The target is the bacterial exodeoxyribonuclease VII small subunit.

Target sequence: MTENIGDWKPAAQELDAIVASFDEGEVSVDELIAKLERATAIIETLEGRLDATRSKVEELAPRLSRVVEGE

Starting binder sequence: SEAQLTSKLNELNGYETEVSTILGAIQAAVKAQKKMAGIKALAKSVKIVLKAGKKAIKFFKDTLKLIRGLKKEVKKEIPKAIKRDAAEALLNHS

Computed backbone of the complex, before any changes:
Amino acid sequence: MTENIGDWKPAAQELDAIVASFDEGEVSVDELIAKLERATAIIETLEGRLDATRSKVEELAPRLSRVVEGE
Amino acid sequence: SEAQLTSKLNELNGYETEVSTILGAIQAAVKAQKKMAGIKALAKSVKIVLKAGKKAIKFFKDTLKLIRGLKKEVKKEIPKAIKRDAAEALLNHS
């Protein structure tokens, strides 16, 4: 089923978990490569989320100007 | 109105928390990945991750600046809206 597109917290938590796992020791090169690739995918997902958030913020800027200028 | 400006400020606070939290996570990931840059077997993978991370960091930082700038403008206008709302209330009361 479709995921909750607006929920950035699990992705950020997974990225933090991957970073913490780098310190666990006994990690093979293949496992490190997989973790690095997963981290890249998470960063790209969060970038896509940011595009939506930035659009909402940019939408507020014109409406704020109209409220102020309506004086 | 003050109510409209306060609502917009609350929205901006939420966006700021989201963007700043994500930025912190990405910055931590990039820092950890830089430690791996000296491992030749990982060099290609680290380079890809660092490129993605640096691009994302700039994008999130720029967005955070935008949010904080808008918050500053809203905070300047709230006292003006309070005075205008009070004047309108007096007119309606009479």
């Amino acid at each position: 089923m479709t995921e909750n597109i607006g929920d950035w917290k699990p992705a950020a938590q997974e990225l933090d978990a991957i970073v913490a796992s780098f310190d666990e020791g006994e990690v093979s090169v293949d496992e490190l490569i997989a973790k690095l690739e997963r981290a890249t995918a998470i960063i790209e997902t969060l970038e896509g989320r940011l595009d939506a958030t930035r659009s909402k913020v940019e939408e507020l800027a014109p409406r704020l100007s109209r409220v102020v200028e309506g004086e | 109105s003050e109510a409209q400006l306060t609502s917009k400020l609350n929205e901006l606070n939420g966006y700021e928390t989201e963007v700043s939290t994500i930025l912190g996570a990405i910055q931590a990931a990039v820092k950890a990945q830089k430690k791996m840059a000296g491992i030749k077997a990982l060099a290609k993978s680290v380079k890809i991750v660092l490129k993605a991370g640096k691009k994302a960091i700039k994008f999130f930082k720029d967005t955070l600046k935008l949010i904080r700038g808008l918050k500053k403008e809203v905070k300047k206008e709230i006292p003006k809206a309070i005075k205008r709302d009070a004047a309108e209330a007096l007119l309606n009361h009479s």

Every structure here is a computed model, and every binding outcome is a prediction rather than a measurement.

The first candidate carries p.Thr63Ile. In the binder's second helix, Thr63 rests against target Leu50 and Arg54 and forms a hydrogen bond with the arginine. The change yields a binder predicted to grip the target less firmly than the starting design, which remains the incumbent, the best design so far. Isoleucine keeps both neighbors but has no hydroxyl for the hydrogen bond. That may explain the result, though binder Leu42 and Ser45 also lose touch with target Leu36.

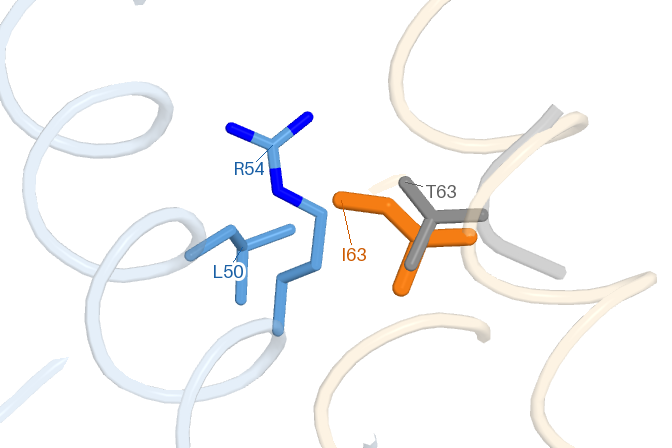
The p.Thr63Ile site beside target Leu50 and Arg54, with the old side chain gray, the new one orange and target residues blue. Throughout, dashed lines are the polar contacts of just the one model drawn; the description keeps to bonds found in a majority of the models.

Next comes p.Ile22Trp, in the binder's first helix, where Ile22 lies against target Trp8 and Leu46. Predicted effect on the binder's hold: much looser. The model cannot place this candidate reliably, so there are no new contacts to read. A reasonable inference is that the double ring of tryptophan is too bulky for the space between these nonpolar neighbors.

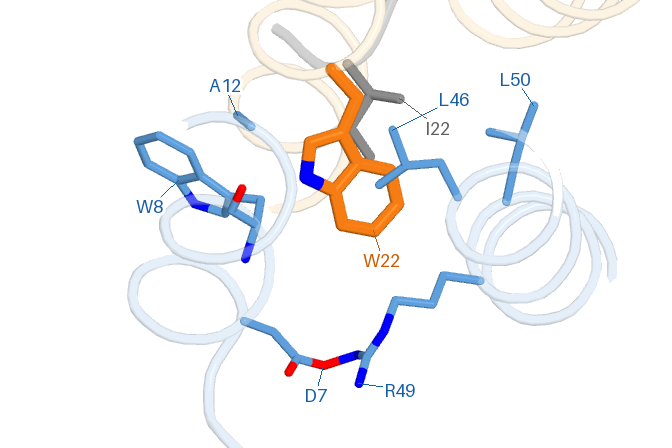
The p.Ile22Trp site, with target residues including Trp8, Leu46 and Leu50.

At the same position, p.Ile22Val removes one carbon from the side chain touching target Trp8 and Leu46. This is likely a setback. Valine still reaches both, but among several shifts elsewhere, binder Glu18 loses its hydrogen bond to target Thr53 and binder Thr21 leaves target Trp8. The smaller side chain probably fills the space less well, and the contacts gained do not appear to compensate.

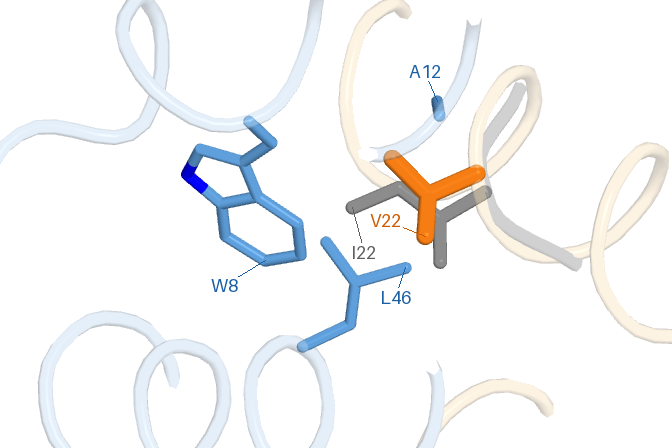
The p.Ile22Val change among target Trp8, Ala12 and Leu46.

With p.Leu42Gln, a polar amide replaces a second-helix leucine that nestles among target Leu32, Ile33 and Leu36. The resulting binder is expected to grip less firmly than the incumbent. No dependable bound arrangement emerges. Glutamine presumably suits this oily patch poorly, since burying an amide costs hydrogen bonds to water that these side chains cannot replace.

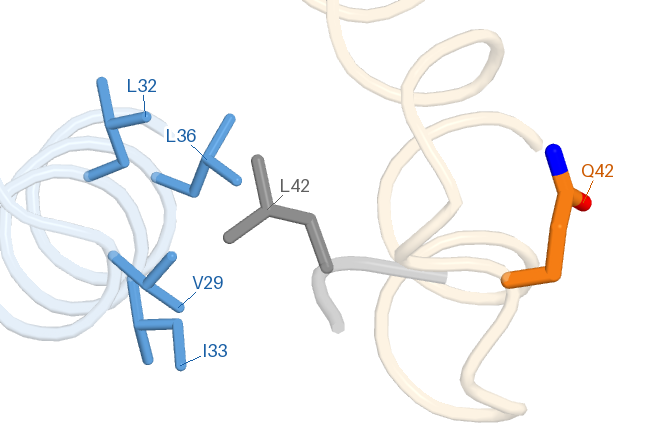
The p.Leu42Gln candidate laid onto the incumbent's pose, near target Val29, Leu32, Ile33 and Leu36.

The change p.Thr63Trp returns to the binder threonine that touches target Leu50 and hydrogen-bonds to target Arg54. Computed effect on the hold: far looser. The candidate's position on the target is uncertain. Like isoleucine, tryptophan removes the small hydroxyl-bearing side chain, and its much greater bulk may account for the larger penalty.

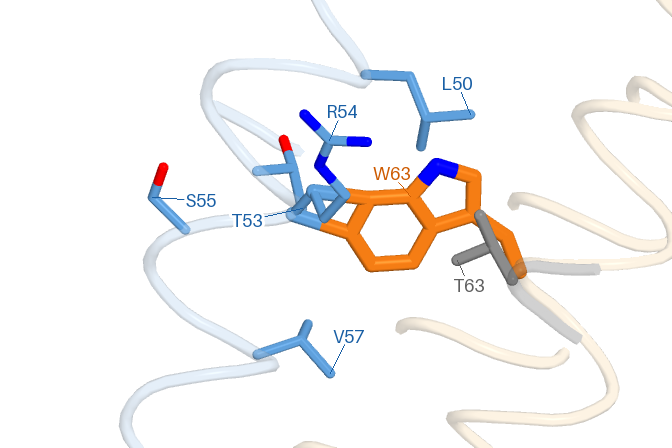
The p.Thr63Trp site, with target residues including Leu50, Arg54 and Val57.

In the binder's first helix, p.Tyr15Asp replaces a ring that lies across target Thr53, Lys56 and Val57. It is likely a large setback. The modeled complex is too uncertain to inspect, but the chemistry suggests a cause: short, charged aspartate cannot cover the methyl groups and lysine stalk that a broad ring can.

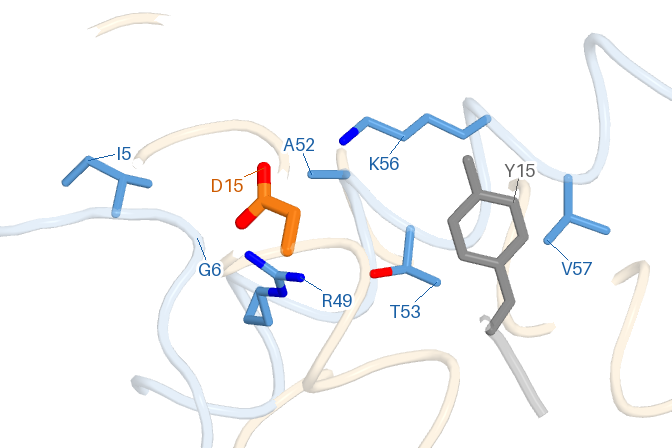
The p.Tyr15Asp candidate laid onto the incumbent's pose, with target residues including Thr53, Lys56 and Val57.

Toward the end of the second helix, p.Arg84Lys alters a binder residue that forms a salt bridge, a pairing of opposite charges, with target Glu71. It yields a binder predicted to grip about as firmly as the incumbent, and it is not kept. Lysine retains the charge but makes no lasting target contact. The bridge, made to the loop at the target's very end, seems to contribute little.

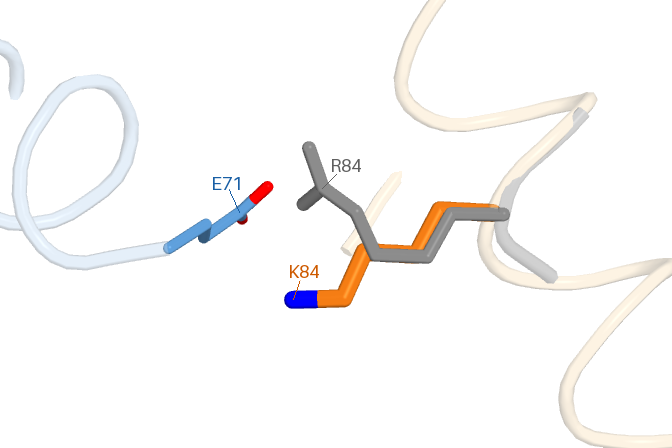
The p.Arg84Lys change beside target Glu71.

The next candidate, p.Tyr15Met, puts a flexible nonpolar chain in place of the binder ring covering target Thr53, Lys56 and Val57. Predicted effect on the hold: looser. Again, no reliable placement is found. Methionine costs less than aspartate, which suggests that nonpolar character helps here but that the size and flat shape of tyrosine matter too.

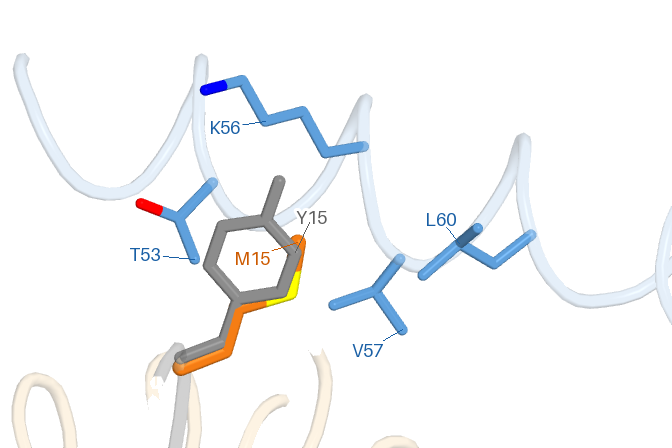
The p.Tyr15Met site with target Thr53, Lys56, Val57 and Leu60.

With p.Ile22Leu, the binder side chain against target Trp8 and Leu46 keeps its atoms but branches one carbon farther from the backbone. This is likely a major setback. The model settles on no trustworthy complex, so contacts cannot explain the size of the loss. Since larger, smaller and equal-sized replacements all fare worse, the site appears to favor the particular shape of isoleucine.

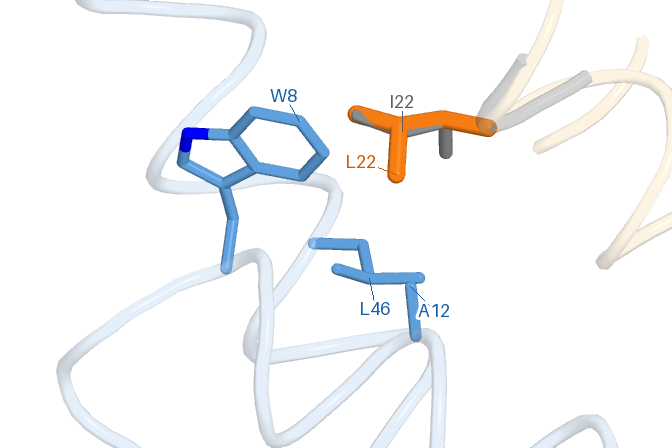
The p.Ile22Leu change among target Trp8, Ala12 and Leu46.

Farther along the first helix, p.Ala29Lys replaces a binder alanine that touches target Leu15. The change yields a binder expected to grip far less firmly than the incumbent. How it would sit on the target is unclear. An interface alanine often marks a close approach between helices, and a long, charged lysine probably finds neither room nor a polar partner here.

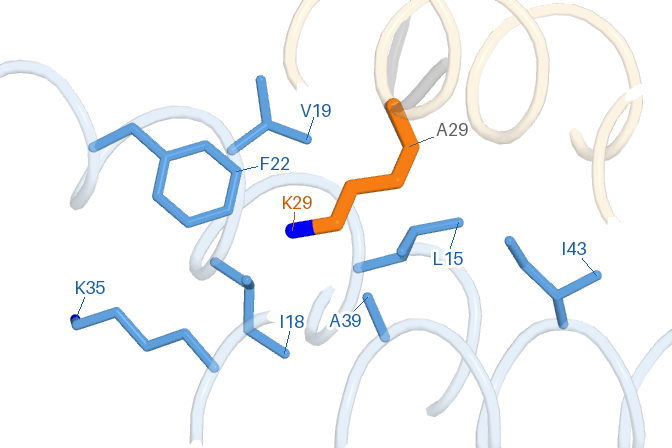
The p.Ala29Lys candidate laid onto the incumbent's pose, with target residues including Leu15, Val19 and Phe22.

The change p.Phe59Leu falls in the binder's second helix, where Phe59 contacts target Glu47, Leu50, Asp51 and Arg54. Predicted effect on the hold: tighter, so this candidate becomes the incumbent. Leucine touches only target Glu47 in this model, and binder Thr63 loses its hydrogen bond to target Arg54, so the contacts do not explain the gain. Perhaps a large aromatic ring sits awkwardly among so many charged groups. The result also suggests that the Thr63 hydrogen bond is not indispensable.

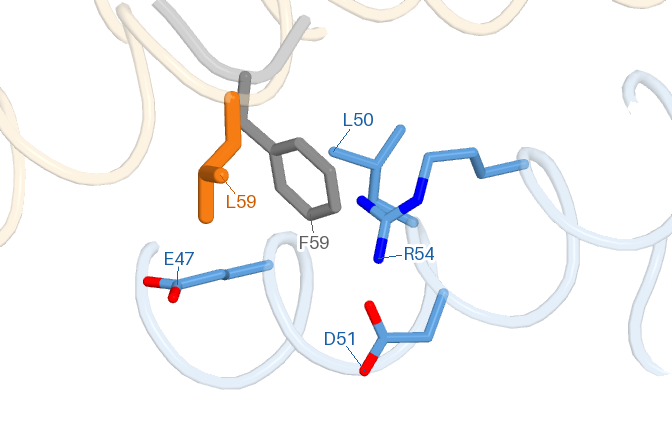
The p.Phe59Leu site with target Glu47, Leu50, Asp51 and Arg54.

On this new incumbent, p.Leu59Arg puts a positive charge where the binder's leucine touches target Glu47. It is likely a wash, and leucine stays. Arginine forms salt bridges with target Glu47 and Asp51, and the hydrogen bond from binder Thr63 to target Arg54 returns. Exposed salt bridges often barely repay the cost of shedding water and immobilizing a long side chain, which may be the case here.

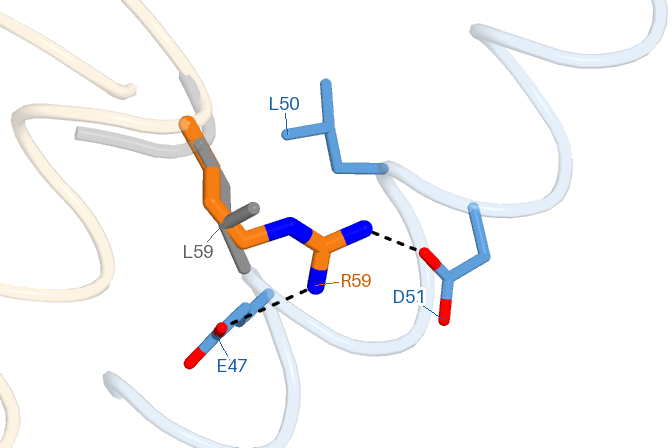
The p.Leu59Arg change near target Glu47, Leu50 and Asp51.

Back in the first helix, p.Gln33Val replaces a binder glutamine that, in the incumbent, lies against target Phe22 and Leu36. It yields a binder predicted to grip more firmly, and the change is carried forward alongside Leu59. Valine touches the same residues, so the benefit plausibly comes from offering them a nonpolar partner in place of an amide. Far away, target Glu71 loses both a backbone hydrogen bond with binder Ser1 and a close approach to the like-charged binder Asp85.

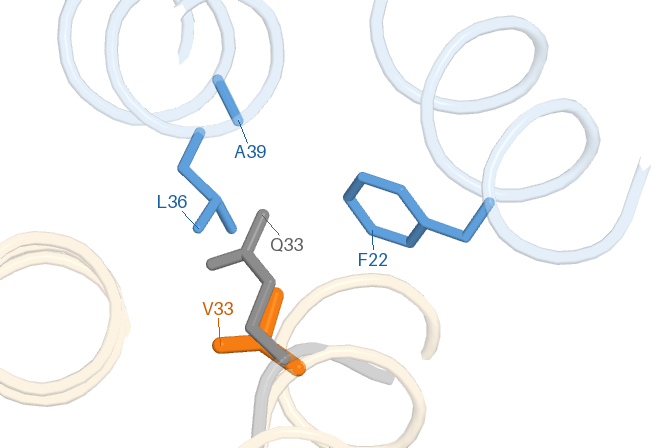
The p.Gln33Val site with target Phe22, Leu36 and Ala39.

The candidate p.Ser45Val alters a serine in the binder's second helix that also touches target Leu36. Computed effect on the hold: neither appreciably tighter nor looser, so serine remains. Valine keeps that contact, while binder Val33 loses touch with target Phe22. Any benefit from the added nonpolar surface may be small or offset by that shift.

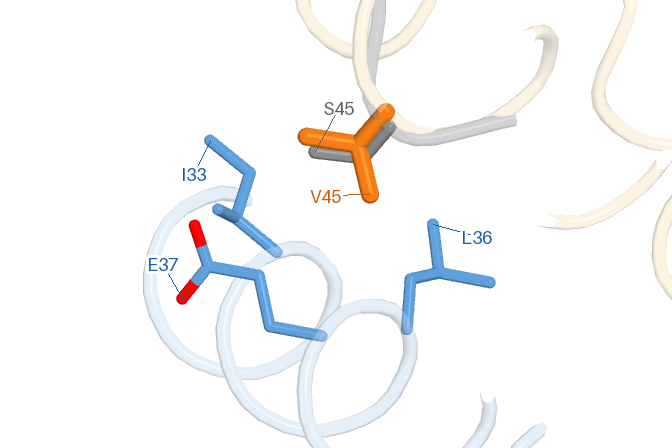
The p.Ser45Val change beside target Ile33, Leu36 and Glu37.

With p.Glu11Asp, an acidic side chain in the binder's first helix, resting on target Leu60, is shortened by one carbon. This is likely a wash, and the incumbent stands. Aspartate only grazes the leucine, which suggests that this contact bears little of the load.

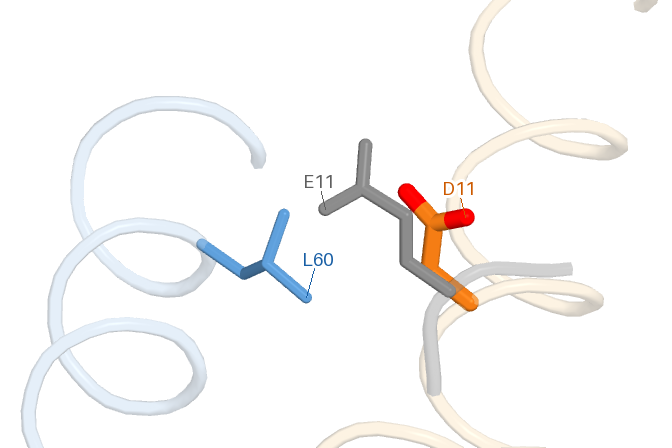
The p.Glu11Asp site beside target Leu60.

One helical turn away, p.Lys8Ile replaces a binder lysine that contacts target Leu60, Arg63 and Leu64, with its positive charge close to the arginine's. The resulting binder is expected to grip more firmly and becomes the incumbent. Isoleucine keeps the same neighbors, and binder Arg84 gains contact with target Glu71. The change probably relieves charge repulsion while giving the target leucines a better nonpolar match.

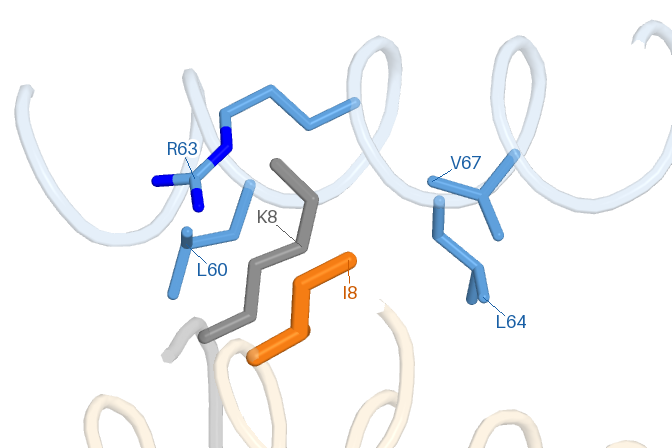
The p.Lys8Ile change among target Leu60, Arg63, Leu64 and Val67.

The change p.Ile48Val trims a side chain in the binder's second helix that leans on target Thr40. Predicted effect on the hold: about the same, and isoleucine is retained. Valine still reaches the threonine, and a distant hydrogen bond appears between binder Ser7 and target Arg63. The same substitution is costly at binder position 22, so the fit at position 48 seems less exacting.

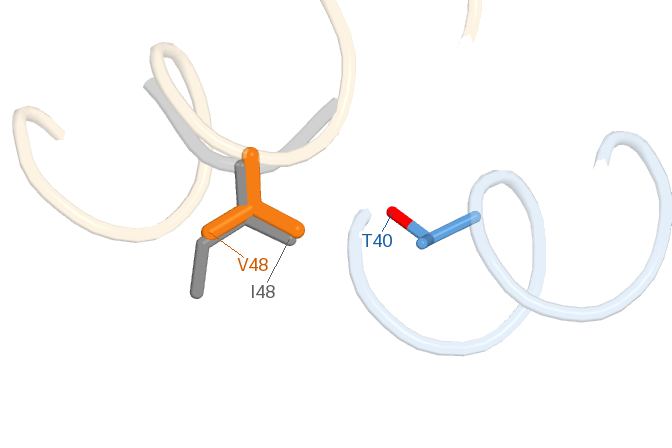
The p.Ile48Val site beside target Thr40.

The next candidate combines p.Glu2Ser and p.Phe60Ala. Binder Glu2, at the start of the first helix, has no stable target contact, while binder Phe60, in the second, presses against target Leu46, Glu47 and Leu50. The pair is likely an improvement, and both changes are kept. Ser2 just brushes target Glu71, and Ala60 touches only target Leu50. Binder Val19 and Ile22 gain contact with that leucine as binder Thr63 loses it, and binder Glu18 reaches target Arg49. Removing the ring may let the first helix settle closer, but neither change is tested alone, so neither can take the credit.

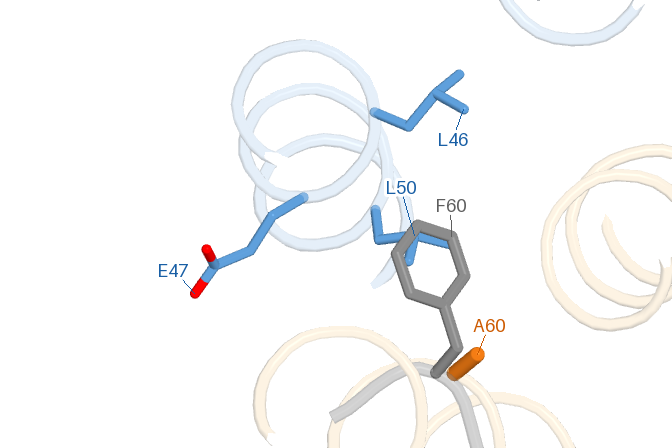
The p.Phe60Ala site with target Leu46, Glu47 and Leu50.

That candidate is the best overall, carrying p.Glu2Ser, p.Lys8Ile, p.Gln33Val, p.Phe59Leu and p.Phe60Ala. It is predicted to bind far better than the starting design, and its interface is modeled with confidence.

Final binder sequence: SSAQLTSILNELNGYETEVSTILGAIQAAVKAVKKMAGIKALAKSVKIVLKAGKKAIKLAKDTLKLIRGLKKEVKKEIPKAIKRDAAEALLNHS

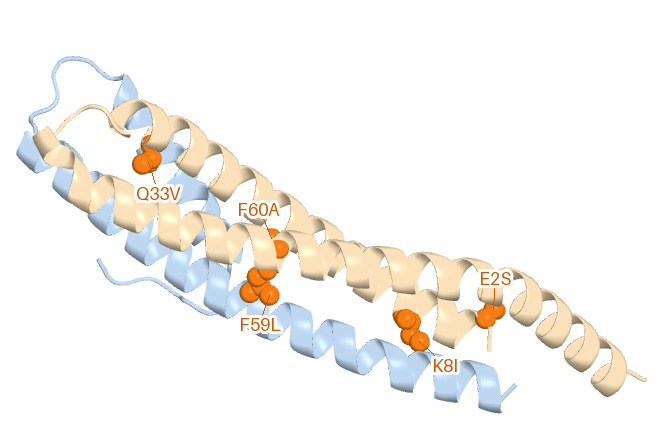
The whole final complex, with the target pale blue, the binder pale orange and side chains that differ from the start shown as orange spheres.

For this target, the predictions favor a long, mostly nonpolar face built from both binder helices, with each side chain sized to its site. The binder positions that appear to carry the interface are Tyr15, a broad ring over target Thr53, Lys56 and Val57; Ile22, a closely fitted branched chain against target Trp8 and Leu46; Ala29, a small residue facing target Leu15; and Leu42, a nonpolar anchor among target Leu32, Ile33 and Leu36. Beside target Arg54, the binder's small, polar Thr63 is preferred to either larger replacement tried.

The predictions also favor branched nonpolar residues at binder positions 8 and 33, leucine or arginine over phenylalanine at 59, and alanine at 60 when paired with serine at 2. They are largely indifferent to the changes tried at binder positions 11, 45, 48 and 84, and show little response to adding or removing the salt bridges tested. They argue against a positive charge beside target Arg63, polar side chains facing the patch of target Phe22, Leu32 and Leu36 from binder positions 33 and 42, loss of the ring at 15, any of the tested reshapings of 22, and added bulk at 29 or 63.